# Mutating a minibinder against an Exiguobacterium DUF4304 protein

This site on the DUF4304 domain-containing protein from Exiguobacterium mixes aromatic rings with acidic and basic side chains, many on loops. A binder has to cover the nonpolar surfaces while finding partners for the polar groups it shields from water.

Target sequence: MLSQQRKDMIAFLKREVVPYLRSHQFQGSFPHFRRMQSDRIDLVTFQFNRHGGSFIVELAQAPPTGFQTYWGEQISPQKMTAHDIDVDARRRLGSHSPDEDGIWFLYESAQSDQDYLRVTQQVIASFEQDILR

Starting 70-residue minibinder: VSDERFREVAEQMRARLKRYRAYDGADVSDEEIDEILARMRARFEASGGKELPAAVRQALKEFMSLFFEE

Predicted complex (target, then binder):
Amino acid sequence: MLSQQRKDMIAFLKREVVPYLRSHQFQGSFPHFRRMQSDRIDLVTFQFNRHGGSFIVELAQAPPTGFQTYWGEQISPQKMTAHDIDVDARRRLGSHSPDEDGIWFLYESAQSDQDYLRVTQQVIASFEQDILR
Amino acid sequence: VSDERFREVAEQMRARLKRYRAYDGADVSDEEIDEILARMRARFEASGGKELPAAVRQALKEFMSLFFEE
């Protein structure tokens, strides 16, 4: 049940949230998206709880030309994902710093299409309130 | 890549993993972090000290899989 719930949640995110991201100039494929700006690259990654029932949206920003990691790897702008950013330099949608909790979007009790749609609406509303938008 | 350079990267990684664990409130133990870093060292040594980025990326993947899938 948990893996089917996760599949359903992903299908609704792909249908409802991904088009929203693309309308804001994000490119990529689930779960990793990037938006090239003149002064930065904006990064978005959906991360699902290992135990099911919830996910977070990780956000990061990087220099427009890419960056070099603390272990010495050069990451190109075209291949970069939020997972390439240092763990403590990411933030979660619903927070303003790595030190703050973000939103855990909950779908554990979802049973109907409307339940999943409500979660997608929460994600979009959170993006609308974020400075990344 | 020198053994000293590896130790520098490993200590930076340890500090960051502990910070992320504290931020998330997760039940990941110091022993689990130590095991991840020990596997990272083993991969680095198996490559003859030549594949530090690959070893680090695998260790990060292992750590994140304690909390998340995909």
């Amino acid at each position: 049940m948990l893996s089917q719930q996760r599949k359903d949640m992903i299908a609704f995110l792909k249908r409802e949230v991904v088009p929203y991201l693309r309308s804001h100039q994000f490119q990529g494929s689930f779960p990793h998206f990037r938006r090239m700006q003149s002064d930065r690259i904006d990064l978005v990654t959906f991360q699902f709880n290992r135990h099911g029932g919830s996910f977070i949206v990780e956000l990061a920003q990087a220099p427009p030309t890419g960056f070099q990691t603390y272990w010495g790897e050069q990451i190109s702008p075209q291949k970069m994902t939020a997972h390439d950013i240092d763990v403590d330099a990411r933030r979660r949608l619903g927070s303003h710093s790595p030190d703050e909790d973000g939103i855990w979007f909950l779908y554990e009790s979802a049973q109907s299409d409307q339940d999943y749609l409500r979660v997608t609406q929460q994600v979009i509303a959170s993006f609308e309130q974020d400075i990344l938008r | 890549v020198s053994d000293e350079r590896f130790r520098e990267v490993a200590e930076q990684m340890r500090a960051r993993l502990k910070r992320y664990r504290a931020y998330d409130g997760a039940d990941v133990s110091d022993e689990e972090i130590d095991e991840i870093l020990a596997r990272m060292r083993a991969r680095f040594e198996a490559s003859g000290g030549k594949e530090l980025p690959a070893a680090v990326r695998q260790a990060l993947k292992e750590f994140m899989s304690l909390f998340f899938e995909e």

All structures and changes in binding described here are computed, not measured. Each variant is made from and compared with the reference, the best design so far. Target residues are labelled as such; all others are the binder's.

## 1. Y to W at position 20

In helix 1, Y20 rests against target V87 and hydrogen bonds to target R92. Tryptophan is predicted to be neutral and is not kept. It touches target H83, V87 and R90 but gives up the hydrogen bond, so gains and losses may cancel.

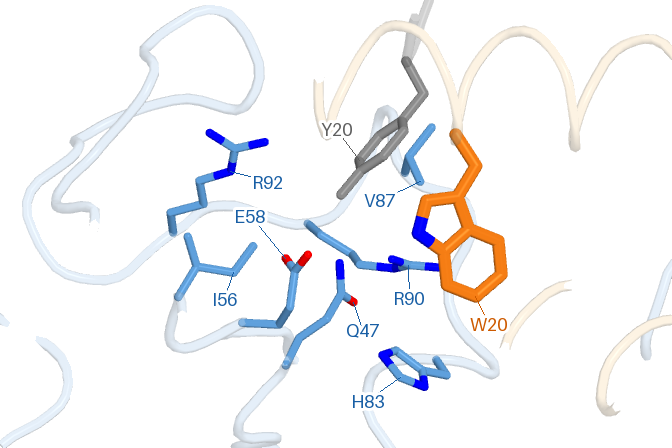
Y to W at position 20, with the old side chain gray, the new one orange and target residues, including H83, V87, R90 and R92, blue. Throughout, dashed lines are the polar contacts of just the one model drawn; the text goes by what most predictions agree on, which may be fewer bonds.

## 2. V to I at position 56

V56, in helix 3, lies against target W71. Predicted affinity decreases sharply with isoleucine, so valine stays. No reliable pose emerges, though the space beside the indole may be too tight for an extra carbon.

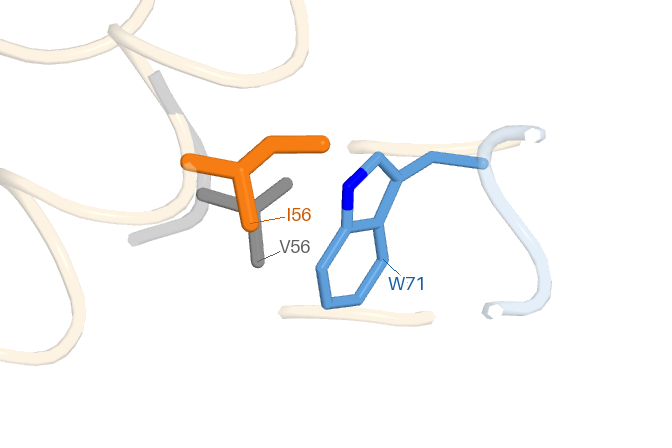
V to I at position 56, beside target W71.

## 3. F to P at position 68

From the binder's terminal loop, F68 nestles among target Q47, F48, I56 and W104. Proline is predicted to destabilize the complex greatly and is dropped. The binding geometry is uncertain, but proline removes the aromatic ring and restricts the backbone, and either could be costly.

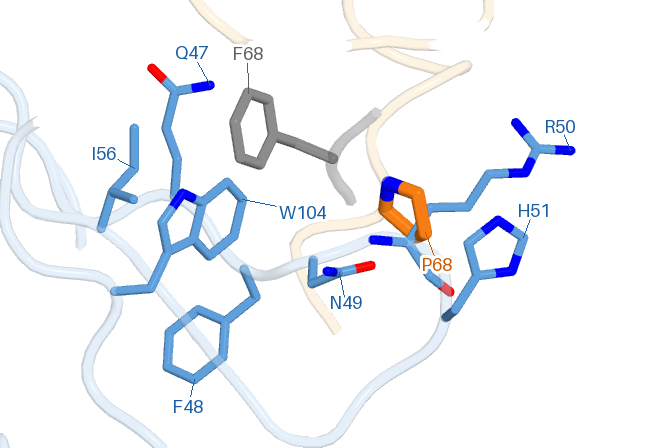
F to P at position 68, overlaid on the earlier design's pose, with target Q47, F48, I56 and W104.

## 4. Y to I at position 20 and M to L at position 64

Y20 contacts target V87 and R92, while M64 in helix 3 only grazes target Q47 and R90. The pair is expected to hurt, and neither mutation is kept. This variant cannot be placed with confidence, nor the loss assigned to one position.

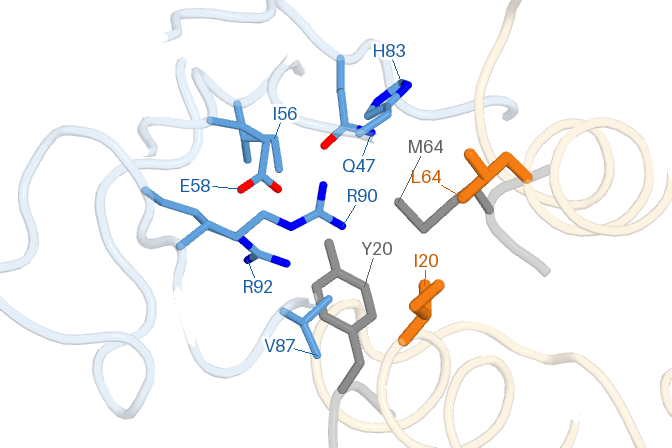
Y to I at position 20 and M to L at position 64, near target Q47, V87, R90 and R92.

## 5. R to P at position 57

R57 forms a salt bridge from helix 3 to target E73. Proline is predicted to be strongly deleterious, leaving the reference unchanged. There is no dependable pose, but proline lacks both the charge and a backbone NH, so it probably disturbs the helix as well as removing the bridge.

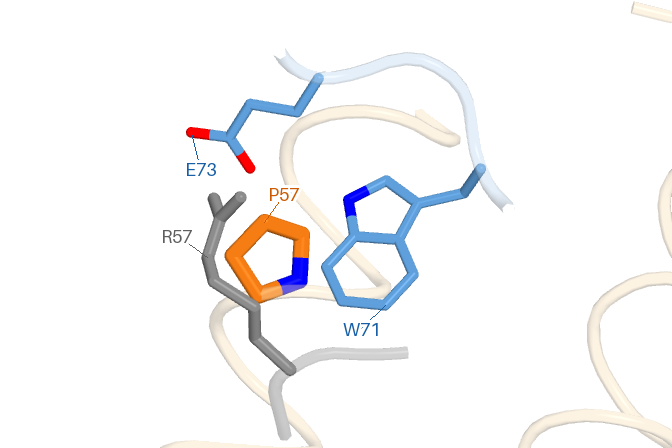
R to P at position 57, with target W71 and E73.

## 6. M to R at position 64

M64 makes only glancing contact with target Q47 and R90. Arginine is predicted to stabilize the complex, and this variant becomes the reference. R64 lies against target H83; its long chain and flat, polar tip may suit the imidazole better than methionine does.

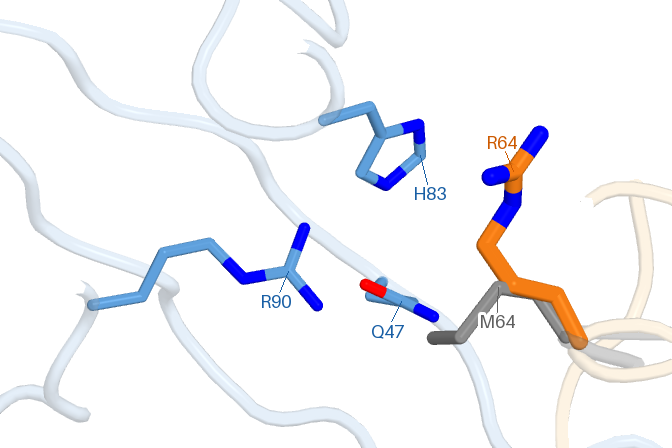
M to R at position 64, with target Q47, H83 and R90.

## 7. F to N at position 67

At the end of helix 3, F67 shares a backbone-to-backbone hydrogen bond with target R50. Predicted affinity hardly moves with asparagine, which is not adopted. The bond survives, suggesting that the main chain matters more here than the ring.

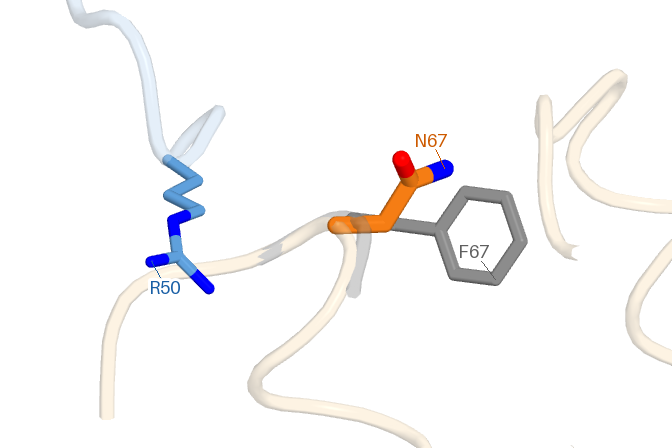
F to N at position 67, beside target R50.

## 8. M to T at position 13

M13, in helix 1, leans on target Y70. With threonine, predicted affinity increases greatly, and T13 joins R64 in the reference. It keeps the packing and adds a hydrogen bond to target Y70, a combination that likely underlies the gain. Nearby, R16 gains a hydrogen bond to the backbone of target D84, and R19 a salt bridge with target D86.

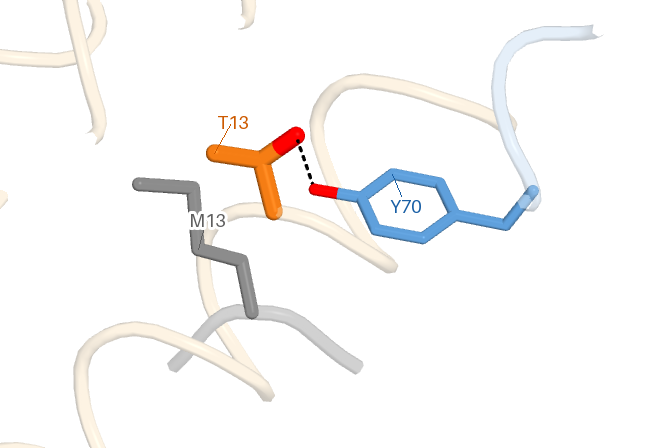
M to T at position 13, beside target Y70.

## 9. Q to S at position 12 and V to I at position 56

Q12 in helix 1 touches target Y70, and V56 touches target W71. Together the mutations are expected to hurt badly, and both are discarded. The new residues still meet the same rings, although V9 loses contact with target Y70. Variant 2 makes isoleucine a suspect without clearing serine.

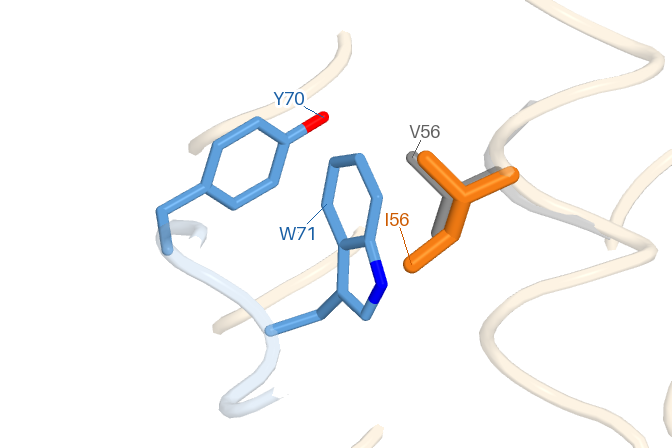
V to I at position 56 in the double variant, with target Y70 and W71.

## 10. F to K at position 67

F67 holds target R50 through the backbone. Lysine is predicted to be neutral, so phenylalanine remains. K67 preserves that bond and also reaches target W104, while R19 loses a salt bridge with target D88. An added contact need not mean a net gain.

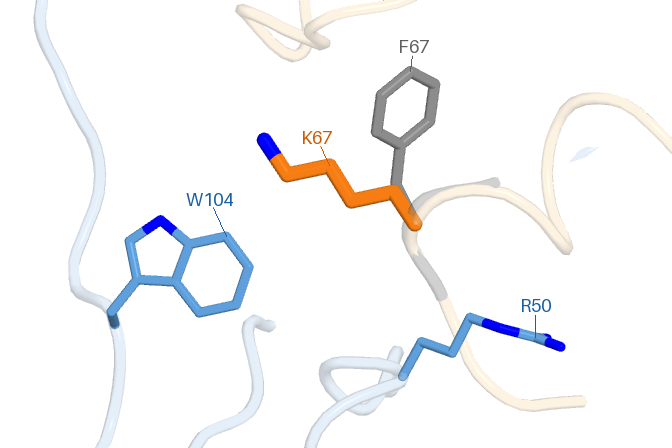
F to K at position 67, with target R50 and W104.

## 11. Q to V at position 12 and R to Y at position 57

Q12 sits against target Y70, and R57 pairs with target E73. This combination is predicted to destabilize the complex severely and is set aside. V12 still touches target Y70, while Y57 contacts target W71 and E73 and hydrogen bonds to the latter. A neutral hydroxyl may be a poor substitute for a positive charge, though neither mutation is tested alone.

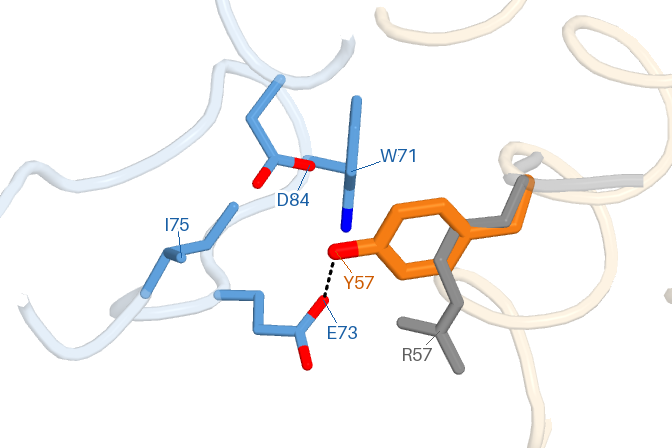
R to Y at position 57, with target W71, E73, I75 and D84.

## 12. V to I at position 56

V56, the neighbor of target W71, is now mutated alone with T13 and R64 present. Predicted affinity decreases, and valine is retained. I56 still meets the indole, so the contacts do not explain the loss; a poorer fit of the larger side chain is plausible.

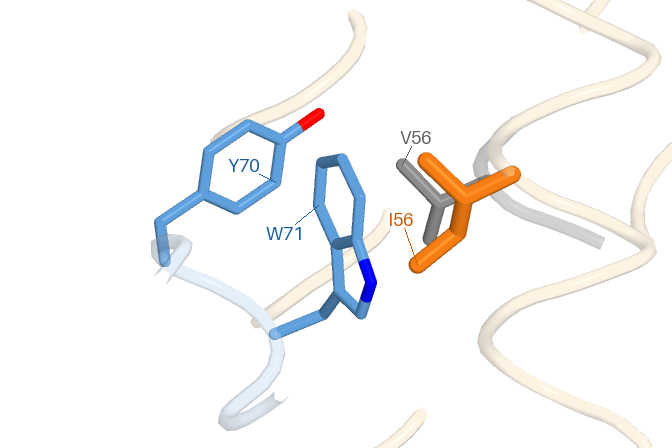
V to I at position 56, with target Y70 and W71.

## 13. Q to L at position 12

Q12 lies alongside target Y70. Leucine is expected to make little difference and is not carried forward. It touches the same ring, which suggests that glutamine's amide is dispensable.

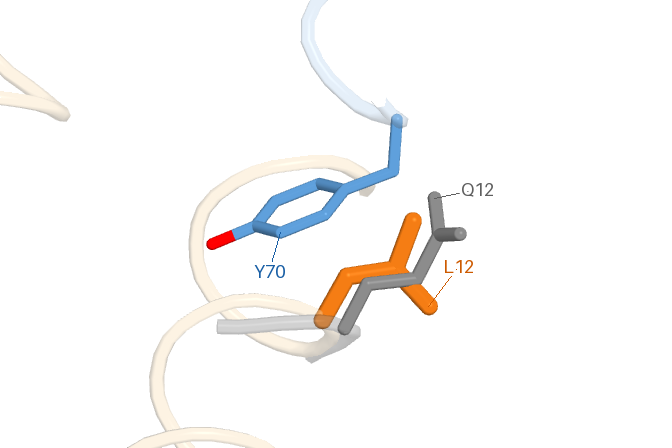
Q to L at position 12, beside target Y70.

## 14. Y to L at position 20 and V to W at position 56

In the current reference, Y20 contacts target V87 and V56 contacts target W71. The pair is predicted to be highly deleterious and is rejected. Both contacts persist, but T13 and R16 lose their hold on target Y70, including the threonine's hydrogen bond. Bulky tryptophan may disrupt the fit around the target's adjacent rings, although leucine could contribute.

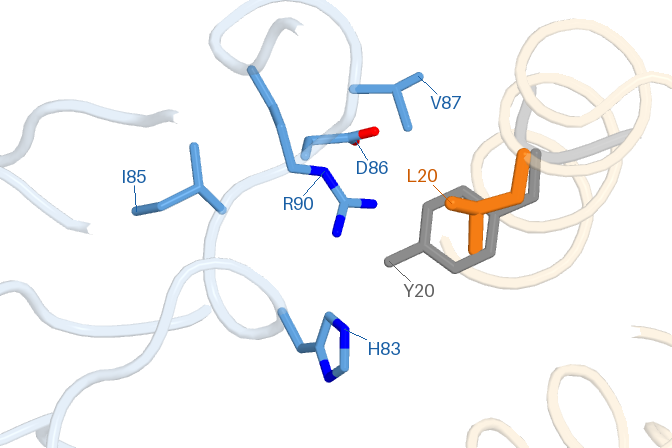
Y to L at position 20, with target H83, D86, V87 and R90.

## 15. F to R at position 67

F67 is linked to target R50 by their main chains. Arginine leaves predicted affinity about the same, and the reference stands. The backbone bond is again intact, consistent with a position largely indifferent to its side chain.

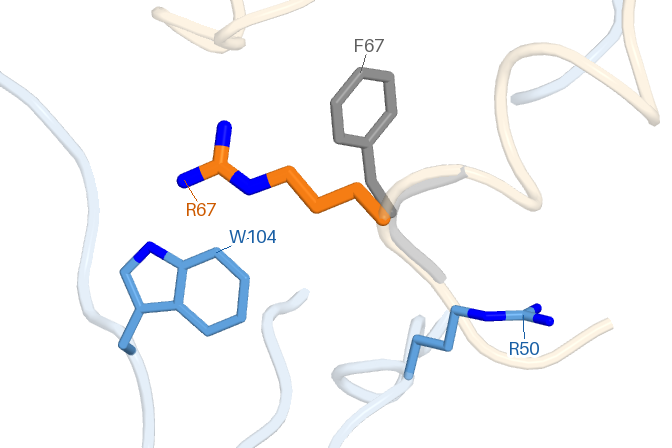
F to R at position 67, with target R50 and W104.

## 16. R to I at position 5

Early in helix 1, R5 hydrogen bonds to the backbone of target Y70. Isoleucine is predicted to be neutral and is not taken up. I5 has no lasting contact with the target, so the original bond probably adds little, perhaps because water competes for it.

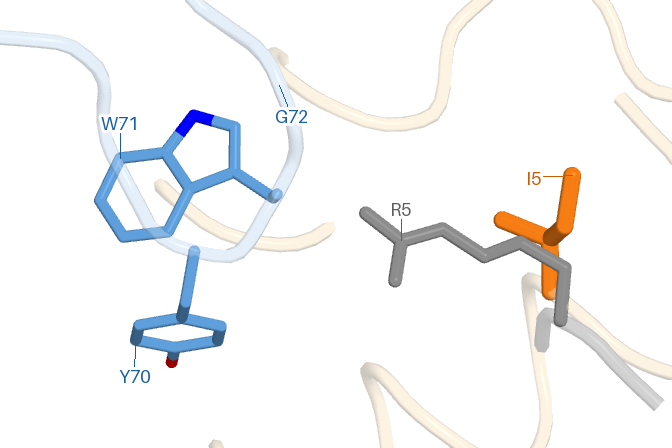
R to I at position 5, with target Y70, W71 and G72.

## 17. Y to M at position 20 and P to F at position 53

Y20 rests on target V87, and P53 in helix 3 meets target W71 and E73. The combination is expected to help, and both mutations enter the reference. M20 keeps the contact with target V87, while F53 spans target W71, G72 and E73. Broader coverage by the phenyl ring is a possible reason, but the two contributions cannot be separated.

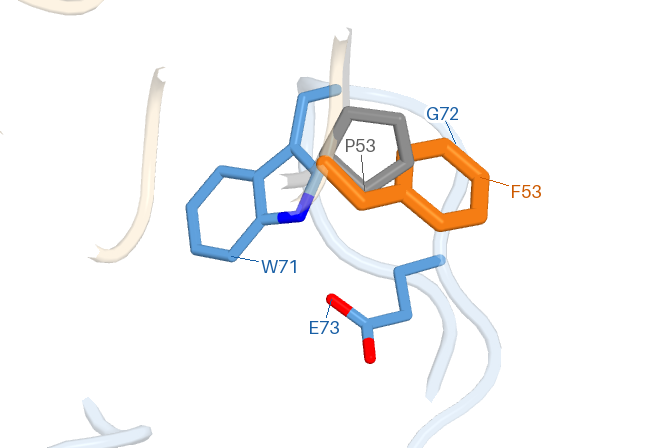
P to F at position 53, with target W71, G72 and E73.

## 18. T to Q at position 13

T13 both packs against and hydrogen bonds to target Y70. Glutamine is predicted to destabilize the complex, so threonine stays. Q13 keeps a hydrogen bond but loses the packing, and R16 loses its bond to the backbone of target D84. Methionine offers only packing and glutamine only bonding; compact threonine seems to benefit from doing both.

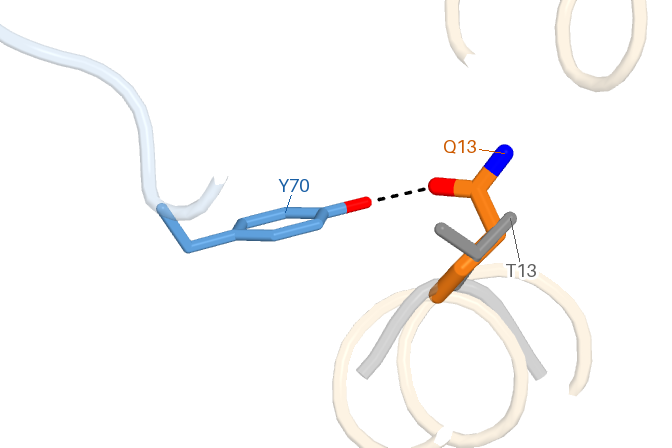
T to Q at position 13, beside target Y70.

## The final design

The best design overall is variant 17, with predicted affinity far above that of the start. It carries M to T at position 13, Y to M at position 20, P to F at position 53 and M to R at position 64.

Final sequence: VSDERFREVAEQTRARLKRMRAYDGADVSDEEIDEILARMRARFEASGGKELFAAVRQALKEFRSLFFEE

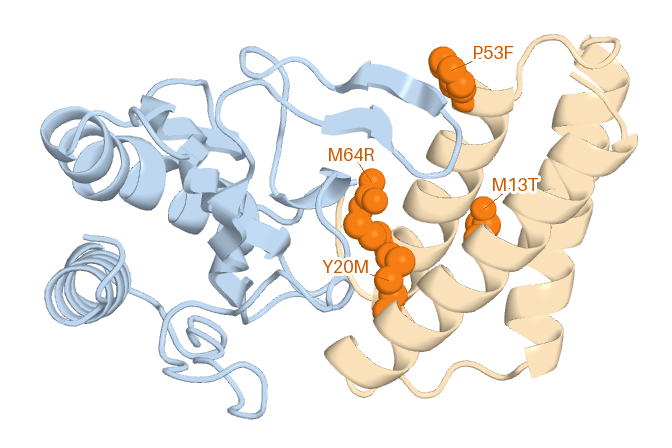
The final complex, with the target pale blue, the binder pale orange and side chains that differ from the start as orange spheres.

## What this target wants from a binder

The predictions favor a close fit around target Y70 and W71: a small residue that both packs and hydrogen bonds at position 13, and valine at 56. They also favor arginine at 57, which pairs with target E73 and D84 in the final model, and at 64, against target H83. F53 beside target W71 and M20 on target V87 are supported only as a pair. Aromatic F68 covers the patch around target F48 and W104, though proline is its only tested replacement.

Position 67 accepts varied side chains while its backbone bond holds, and isoleucine at 5 and leucine at 12 are tolerated. The predictions argue against enlarging V56, placing proline at 57 or 68, using longer side chains at 13 and, less certainly, removing the positive charge at 57.